# Editing a minibinder against Palleronia MraZ

The target is the transcriptional regulator MraZ from Palleronia.

Target sequence: MFDVFIGQHENKIDAKARLSIPADFRKVIDQGHQDREPGTPATFLLVFGDERTPYLEGMTLARLKKITKQIRRMPKSDPRRNQLEEAIYEKSQQLVLDDTGRIVLPARGRDKLGISANDTVVFAGRGDSFRLWKPDAHATATERPPADPAIDYDPDRDPMDYLDGDEDDEE

Starting binder sequence: MTPEERFKRLVKEFNEALKTVTLESQIDALLKYGDIQAVVQEMLMKTDDPEEKRKIAEEGKKVIEESLKKMKEGFEKLDELEEQ

In silico complex, binder last:
Amino acid sequence: MFDVFIGQHENKIDAKARLSIPADFRKVIDQGHQDREPGTPATFLLVFGDERTPYLEGMTLARLKKITKQIRRMPKSDPRRNQLEEAIYEKSQQLVLDDTGRIVLPARGRDKLGISANDTVVFAGRGDSFRLWKPDAHATATERPPADPAIDYDPDRDPMDYLDGDEDDEE
Amino acid sequence: MTPEERFKRLVKEFNEALKTVTLESQIDALLKYGDIQAVVQEMLMKTDDPEEKRKIAEEGKKVIEESLKKMKEGFEKLDELEEQ
Repeated sequence: MFDVFIGQHENKIDAKARLSIPADFRKVIDQGHQDREPGTPATFLLVFGDERTPYLEGMTLARLKKITKQIRRMPKSDPRRNQLEEAIYEKSQQLVLDDTGRIVLPARGRDKLGISANDTVVFAGRGDSFRLWKPDAHATATERPPADPAIDYDPDRDPMDYLDGDEDDEE
Repeated sequence: MTPEERFKRLVKEFNEALKTVTLESQIDALLKYGDIQAVVQEMLMKTDDPEEKRKIAEEGKKVIEESLKKMKEGFEKLDELEEQ
């Protein structure tokens, strides 16, 4: 079962704002919407975000259910809960895949990315979500912040070194 | 079932799910809300006539906005019950 968004892909958006979702990502979207009525198309959630990020973020409906349960465990008075509810439920849209694996990218998303007809859109897998980017914004975003010894962050370090590889104590 | 028939059914099922104030029913309503958004997109994709598209978009937008308000009220009611 494949439930992780992996890889980087590029597709062009057409004059009718239609955008093909990469085949590997379509498999994940389909896996995350298996409880749909037979014969109906798969959908996923597109989170628009705001000016603080240059990308859109997509996730499966299975992930949306998990996030909803997490939000519900937060205290009602917690301002972070309101911030999450706004991002996930209001500043978002569920999108449907057509029978050729395309979506219509909403105007809000196109405006945020600054894309027009025949522009290339970068799809970047992030594990339990994927991101949509304008190519130059994606290239710029790979610039890393300077090292921060307080949290053991080093932009030149092999990122595999951040993983805890010593799980043998559980055996 | 046509997208138009599914739209009408989904709106009914969404409103029915909202009648039960439990986490499971409110999540079902959230998913139905998303299904309503998806079926409106499907109808717009299958319609070529510009005036018919405009009517679908206006009706869809109205229903989606009303449904979002109702869904948020449902979660608020659930919050109230969990607090007593």

All structures and binding effects here come from computation, not from measurement.

## Trial 1: Leu30 and Leu31

Against the starting design, our first baseline, the variant with phenylalanine in place of both Leu30 and Leu31 wins on predicted affinity. In the binder's second helix, Leu30 rests against target Leu64, Thr68 and Tyr89, while Leu31 only grazes target Lys65. Phe30 keeps Leu64 and Tyr89, and Phe31 settles against Leu61, Leu64 and Lys65, with nearby contacts shifting too. The larger rings plausibly cover this hydrophobic patch more fully, though neither can be credited alone. Both edits enter the baseline.

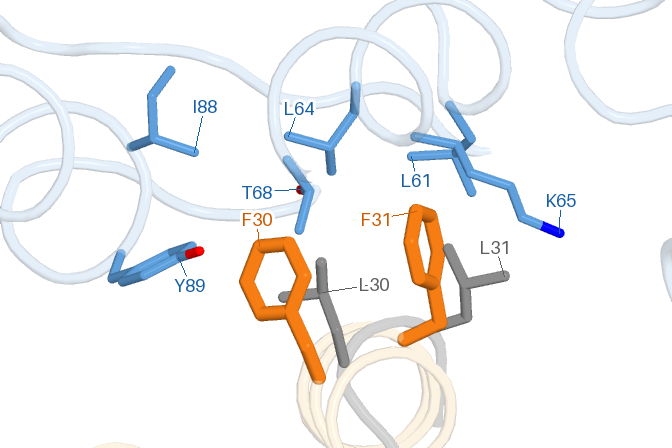
Phenylalanine in place of Leu30 and Leu31 near target Leu61, Leu64, Lys65 and Tyr89, with old side chains gray, new ones orange and target residues blue. In every panel, a dashed line is a polar contact in that particular model; the text counts only contacts that most of the models share.

## Trial 2: Asp79

Here's the deal with glutamate in place of Asp79: it is predicted to bind much worse. From the third helix, Asp79 forms salt bridges with target Arg72 and Arg81. Glu79 keeps Arg81 and adds a backbone hydrogen bond with target Lys76, but loses Arg72, as does binder Leu78. The charge is unchanged, so the longer side chain probably fits poorly between the arginines. Asp79 stays.

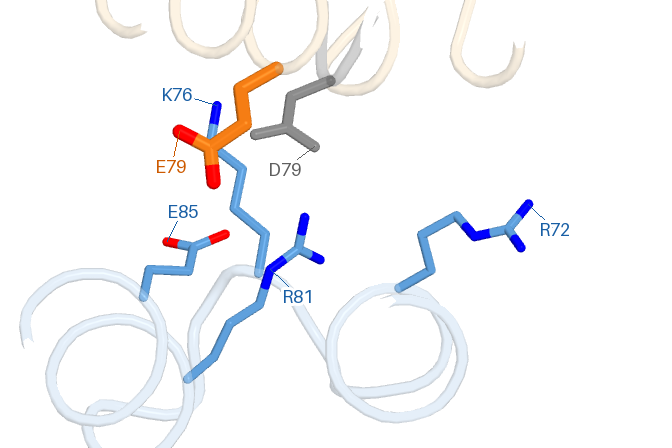
Glutamate in place of Asp79, with target Arg72, Lys76, Arg81 and Glu85.

## Trial 3: Leu68

Let's talk about valine in place of Leu68. It badly hurts predicted binding. Leu68, in the third helix, brushes target Tyr89; Val68 makes no lasting contact, and binder Met71 also leaves that ring. Such light contacts hardly explain so large a drop, though valine's shorter reach and lower helix propensity may contribute. Leu68 stays.

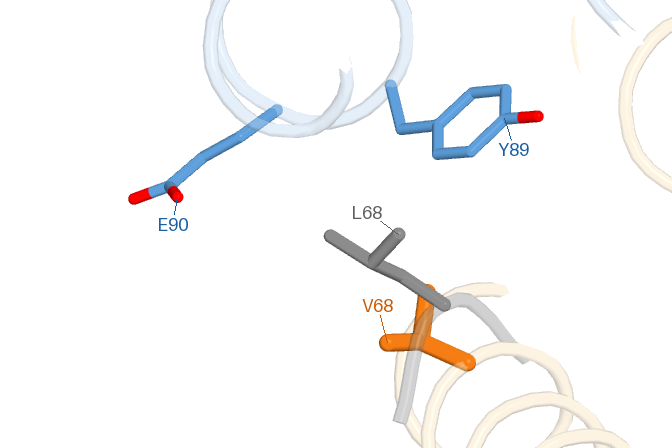
Valine in place of Leu68, with target Tyr89 and Glu90.

## Trial 4: Met71

With valine in place of Met71, the binder's predicted affinity rises. Met71 reaches from the third helix to target Tyr89, whereas Val71 has no steady partner on the target. The contacts don't explain the gain, but they suggest that methionine's touch on Tyr89 is dispensable. Val71 joins the baseline.

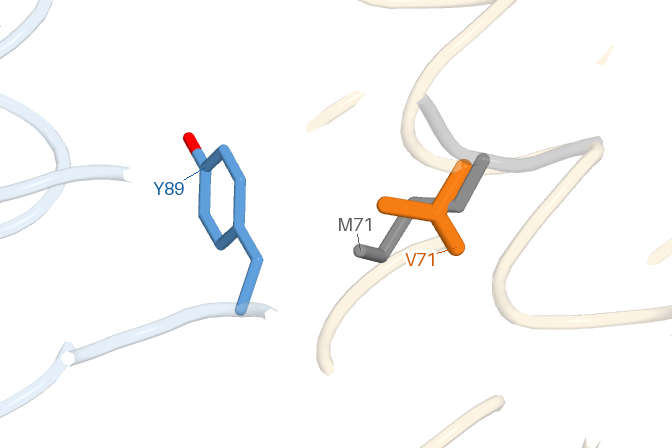
Valine in place of Met71, with target Tyr89.

## Trial 5: Tyr33

Against the baseline, phenylalanine in place of Tyr33 loses on predicted affinity. Tyr33, in the second helix, just reaches target Tyr89, and Phe33 no longer does so consistently. Only a hydroxyl separates these residues, so its reach or polarity may matter, although no hydrogen bond to the target is evident. Tyr33 stays.

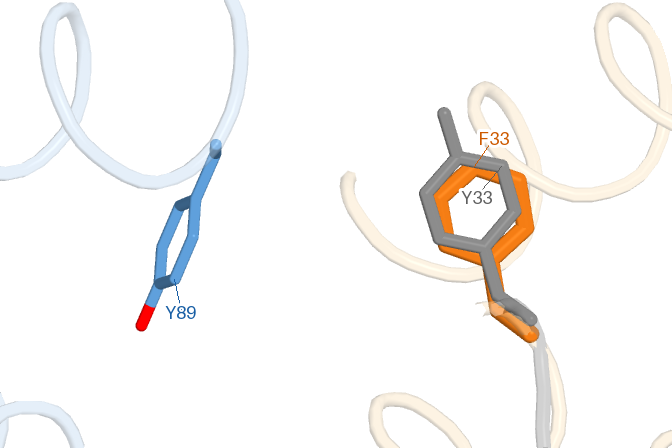
Phenylalanine in place of Tyr33, with target Tyr89.

## Trial 6: Glu82

The story with tryptophan in place of Glu82 is that it is expected to bind worse. Near the end of the third helix, Glu82 forms a salt bridge with target Arg72. Trp82 finds no stable contact, and binder Leu78 loses Arg72 as well. A bulky neutral ring seems a poor substitute for a carboxylate beside this arginine. Glu82 stays.

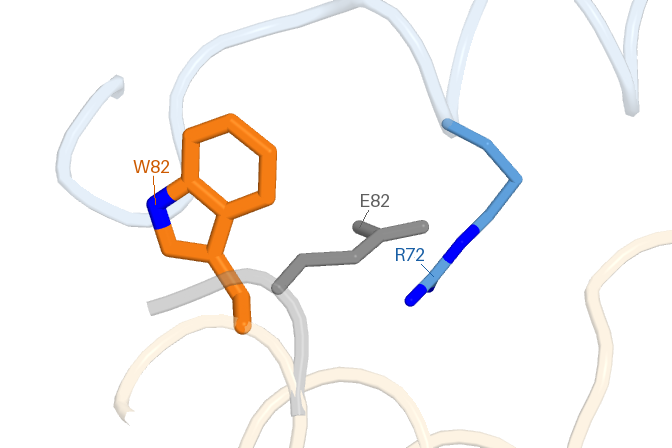
Tryptophan in place of Glu82, with target Arg72.

## Trial 7: Arg6

Consider tyrosine in place of Arg6. It sharply weakens modelled binding. Arg6, in the first helix, lies against Thr40 in a target loop. Tyr6 touches both Thr40 and target Glu37, and new contacts appear elsewhere, including a hydrogen bond from binder Asp35 to target Gln94, while binder Phe75 loses target Tyr89. Losing a positive charge near Glu37 may matter, but the contacts don't account for the size of the drop. Arg6 stays.

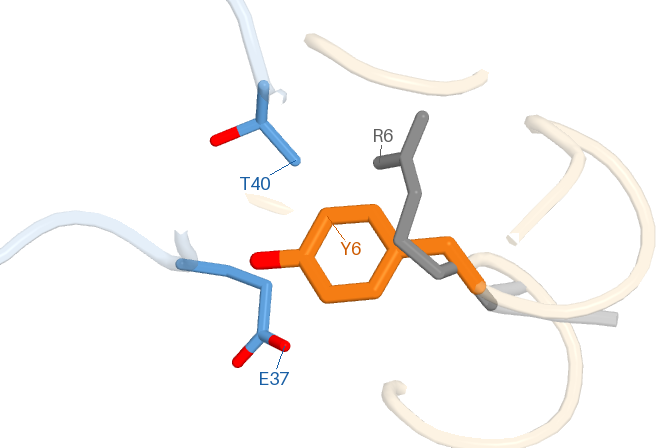
Tyrosine in place of Arg6, with target Glu37 and Thr40.

## Trial 8: Met45

With lysine in place of Met45, predicted affinity falls steeply. Met45, in the second helix, lies against target Val96 and Asp98. The variant cannot be placed reliably on the target, so its contacts are unknown. Although Asp98 might seem to invite a positive charge, a nonpolar side chain probably suits the Val96 surface better. Met45 stays.

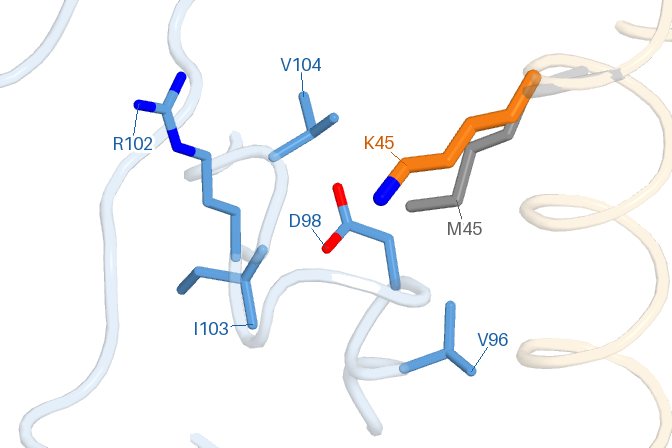
Lysine in place of Met45, laid onto the baseline's pose, with target Val96, Asp98 and Arg102.

## Trial 9: Arg6

Against the baseline, lysine in place of Arg6 loses heavily on predicted affinity. Arginine rests on target Thr40, but the lysine variant yields no trustworthy complex to compare. Lysine keeps the charge and tyrosine offers a flat surface, yet neither substitutes, suggesting a need for arginine's particular reach and guanidinium group. Arg6 stays.

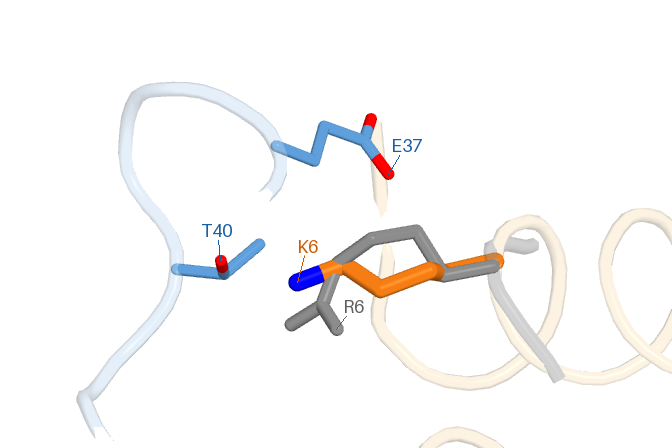
Lysine in place of Arg6, laid onto the baseline's pose, with target Glu37 and Thr40.

## Trial 10: Glu83

Here's the deal with isoleucine in place of Glu83: it is predicted to bind worse. At the end of the third helix, Glu83 forms a salt bridge with target Lys76, which Ile83 merely skims. Losing that charge pair is the likely cost. Glu83 stays.

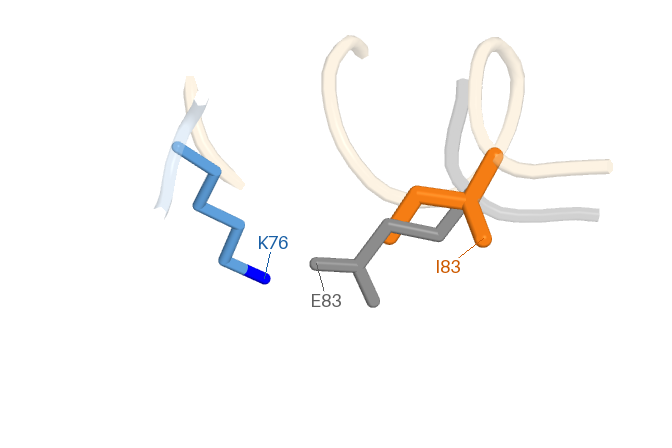
Isoleucine in place of Glu83, with target Lys76.

## Trial 11: Glu42

Let's talk about glutamine in place of Glu42. It leaves predicted binding about the same. Both residues sit against target Pro41 and Val96 from the second helix, and in the variant binder Arg6 gains a salt bridge with target Glu37. Shape appears to matter more than charge at position 42. The baseline keeps Glu42.

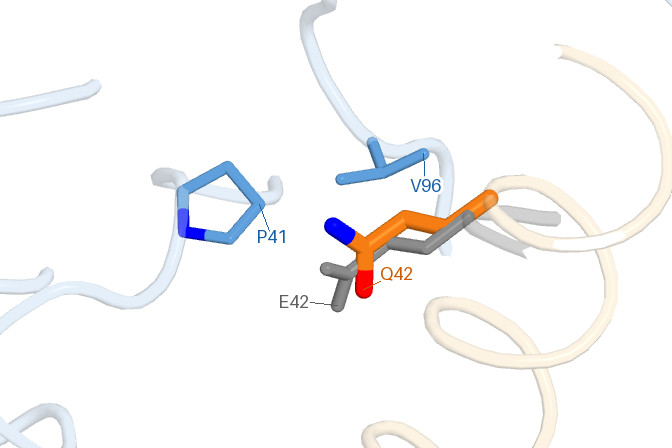
Glutamine in place of Glu42, with target Pro41 and Val96.

## Trial 12: Ile27 and Gly34

With leucine in place of both Ile27 and Gly34, computed affinity falls sharply. Both sit in the second helix. Ile27 contacts target Thr68, and Leu27 adds Lys69; Gly34 grazes target Gln94, and Leu34 presses against it. Meanwhile, binder Phe75 loses target Tyr89. A side chain where glycine leaves room could push the helix out of position, but the edits' effects cannot be separated. Neither is kept.

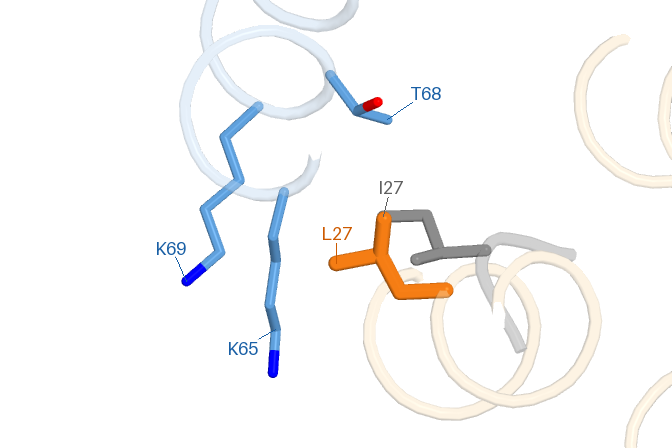
Leucine in place of Ile27, with target Lys65, Thr68 and Lys69.

## Trial 13: Phe75

Against the baseline, arginine in place of Phe75 roughly ties on predicted affinity. Phe75, in the third helix, touches target Arg72 and Tyr89. Arg75 retains only Tyr89, while binder Glu83 gains close contact with target Lys76. Arginine's long chain and flat tip may stand in for the ring against the tyrosine. The baseline keeps Phe75.

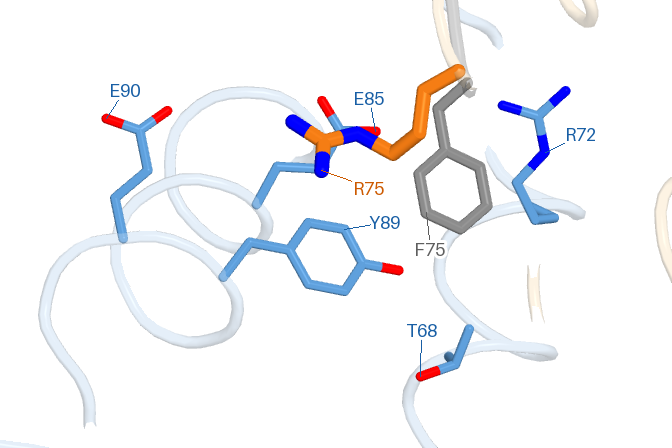
Arginine in place of Phe75, with target Arg72, Glu85 and Tyr89.

## Trial 14: Phe75

The story with aspartate in place of Phe75 is that it is expected to bind worse. Asp75 gives up phenylalanine's contacts with target Arg72 and Tyr89 and sits near the like charge of target Glu85. Given arginine's tie, this position seems to need enough length to reach Tyr89, preferably without a negative charge. Phe75 stays.

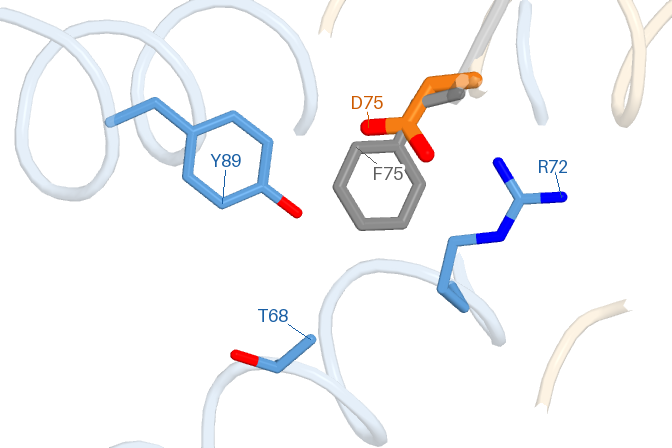
Aspartate in place of Phe75, with target Thr68, Arg72 and Tyr89.

## Trial 15: Arg6 and Met45

Consider glycine in place of Arg6 together with phenylalanine in place of Met45. The pair severely hurts predicted binding. The original residues contact target Thr40 and target Val96 and Asp98, respectively, but the variant's placement is too uncertain to interpret. Since other edits at position 6 are costly alone, this says little about whether position 45 accepts a ring. Neither edit is kept.

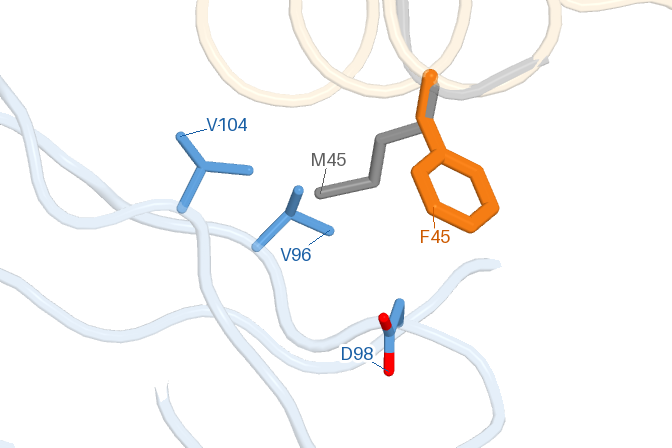
Phenylalanine in place of Met45, laid onto the baseline's pose, with target Val96, Asp98 and Val104.

## Trial 16: Leu23

With proline in place of Leu23, predicted affinity stays about where it was. Leu23, at the start of the second helix, leans on target Arg72. Pro23 has no persistent contact, and binder Phe31 loses target Leu61. Proline is often tolerated in a helix's first turn, and leucine's contact apparently adds little. The baseline keeps Leu23.

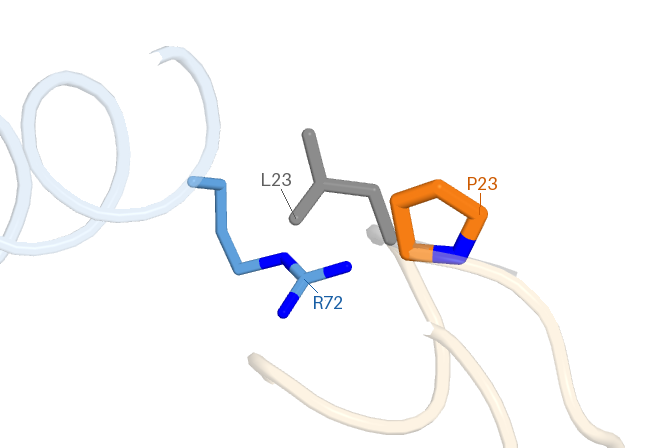
Proline in place of Leu23, with target Arg72.

## Trial 17: Leu23

Against the baseline, glutamate in place of Leu23 wins on predicted affinity. Glu23 meets target Arg72 more lightly than leucine does and forms no salt bridge. The gain may come from general attraction to this basic region, or from a negative charge stabilizing the start of the helix, neither of which proline offers. Glu23 is carried forward.

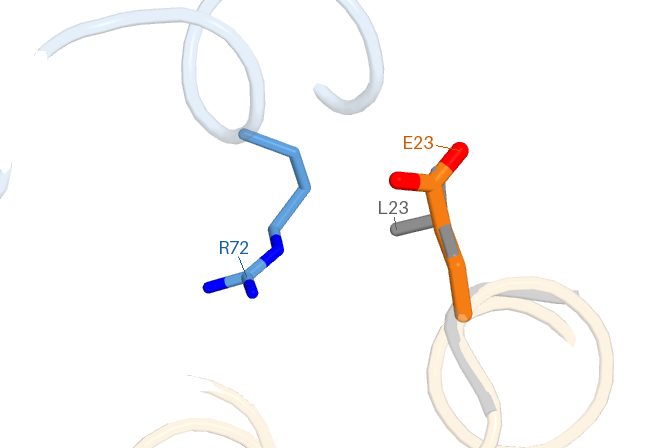
Glutamate in place of Leu23, with target Arg72.

## What the predictions favor

The best design carries Glu23, Phe30, Phe31 and Val71. It is predicted to bind far better than the starting design, with a confidently modelled interface.

Final binder sequence: MTPEERFKRLVKEFNEALKTVTEESQIDAFFKYGDIQAVVQEMLMKTDDPEEKRKIAEEGKKVIEESLKKVKEGFEKLDELEEQ

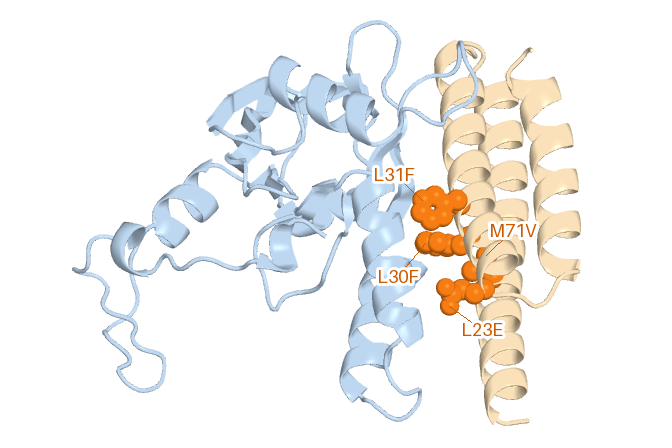
The final complex, with the target pale blue, the binder pale orange and side chains that differ from the start as orange spheres.

The predictions favor hydrophobic cover for target Leu61, Leu64 and Tyr89, supplied by the binder's Phe30 and Phe31 pair, Leu68 and a long side chain at 75, either phenylalanine or arginine. They also prefer tyrosine at binder position 33 and valine at 71.

Around target Arg72, Lys76 and Arg81, they favor acidic binder residues: the short Asp79, plus glutamates at 23, 82 and 83. Near target Thr40 they favor arginine specifically at position 6, and against target Val96, methionine over lysine at 45. Position 42 accepts glutamate or glutamine.

Other modelled contacts remain untested by edits: binder Gln41 hydrogen-bonds to the backbone of target Gln94 and Val96, while binder Arg9 and Lys72 form salt bridges with target Glu37 and Glu90, respectively.

The predictions argue against lengthening Asp79, shortening Leu68, trading the terminal glutamates for hydrophobic residues, placing aspartate at 75, or putting leucine at both 27 and 34. Added contacts and conservative substitutions are no guarantee of better predicted binding.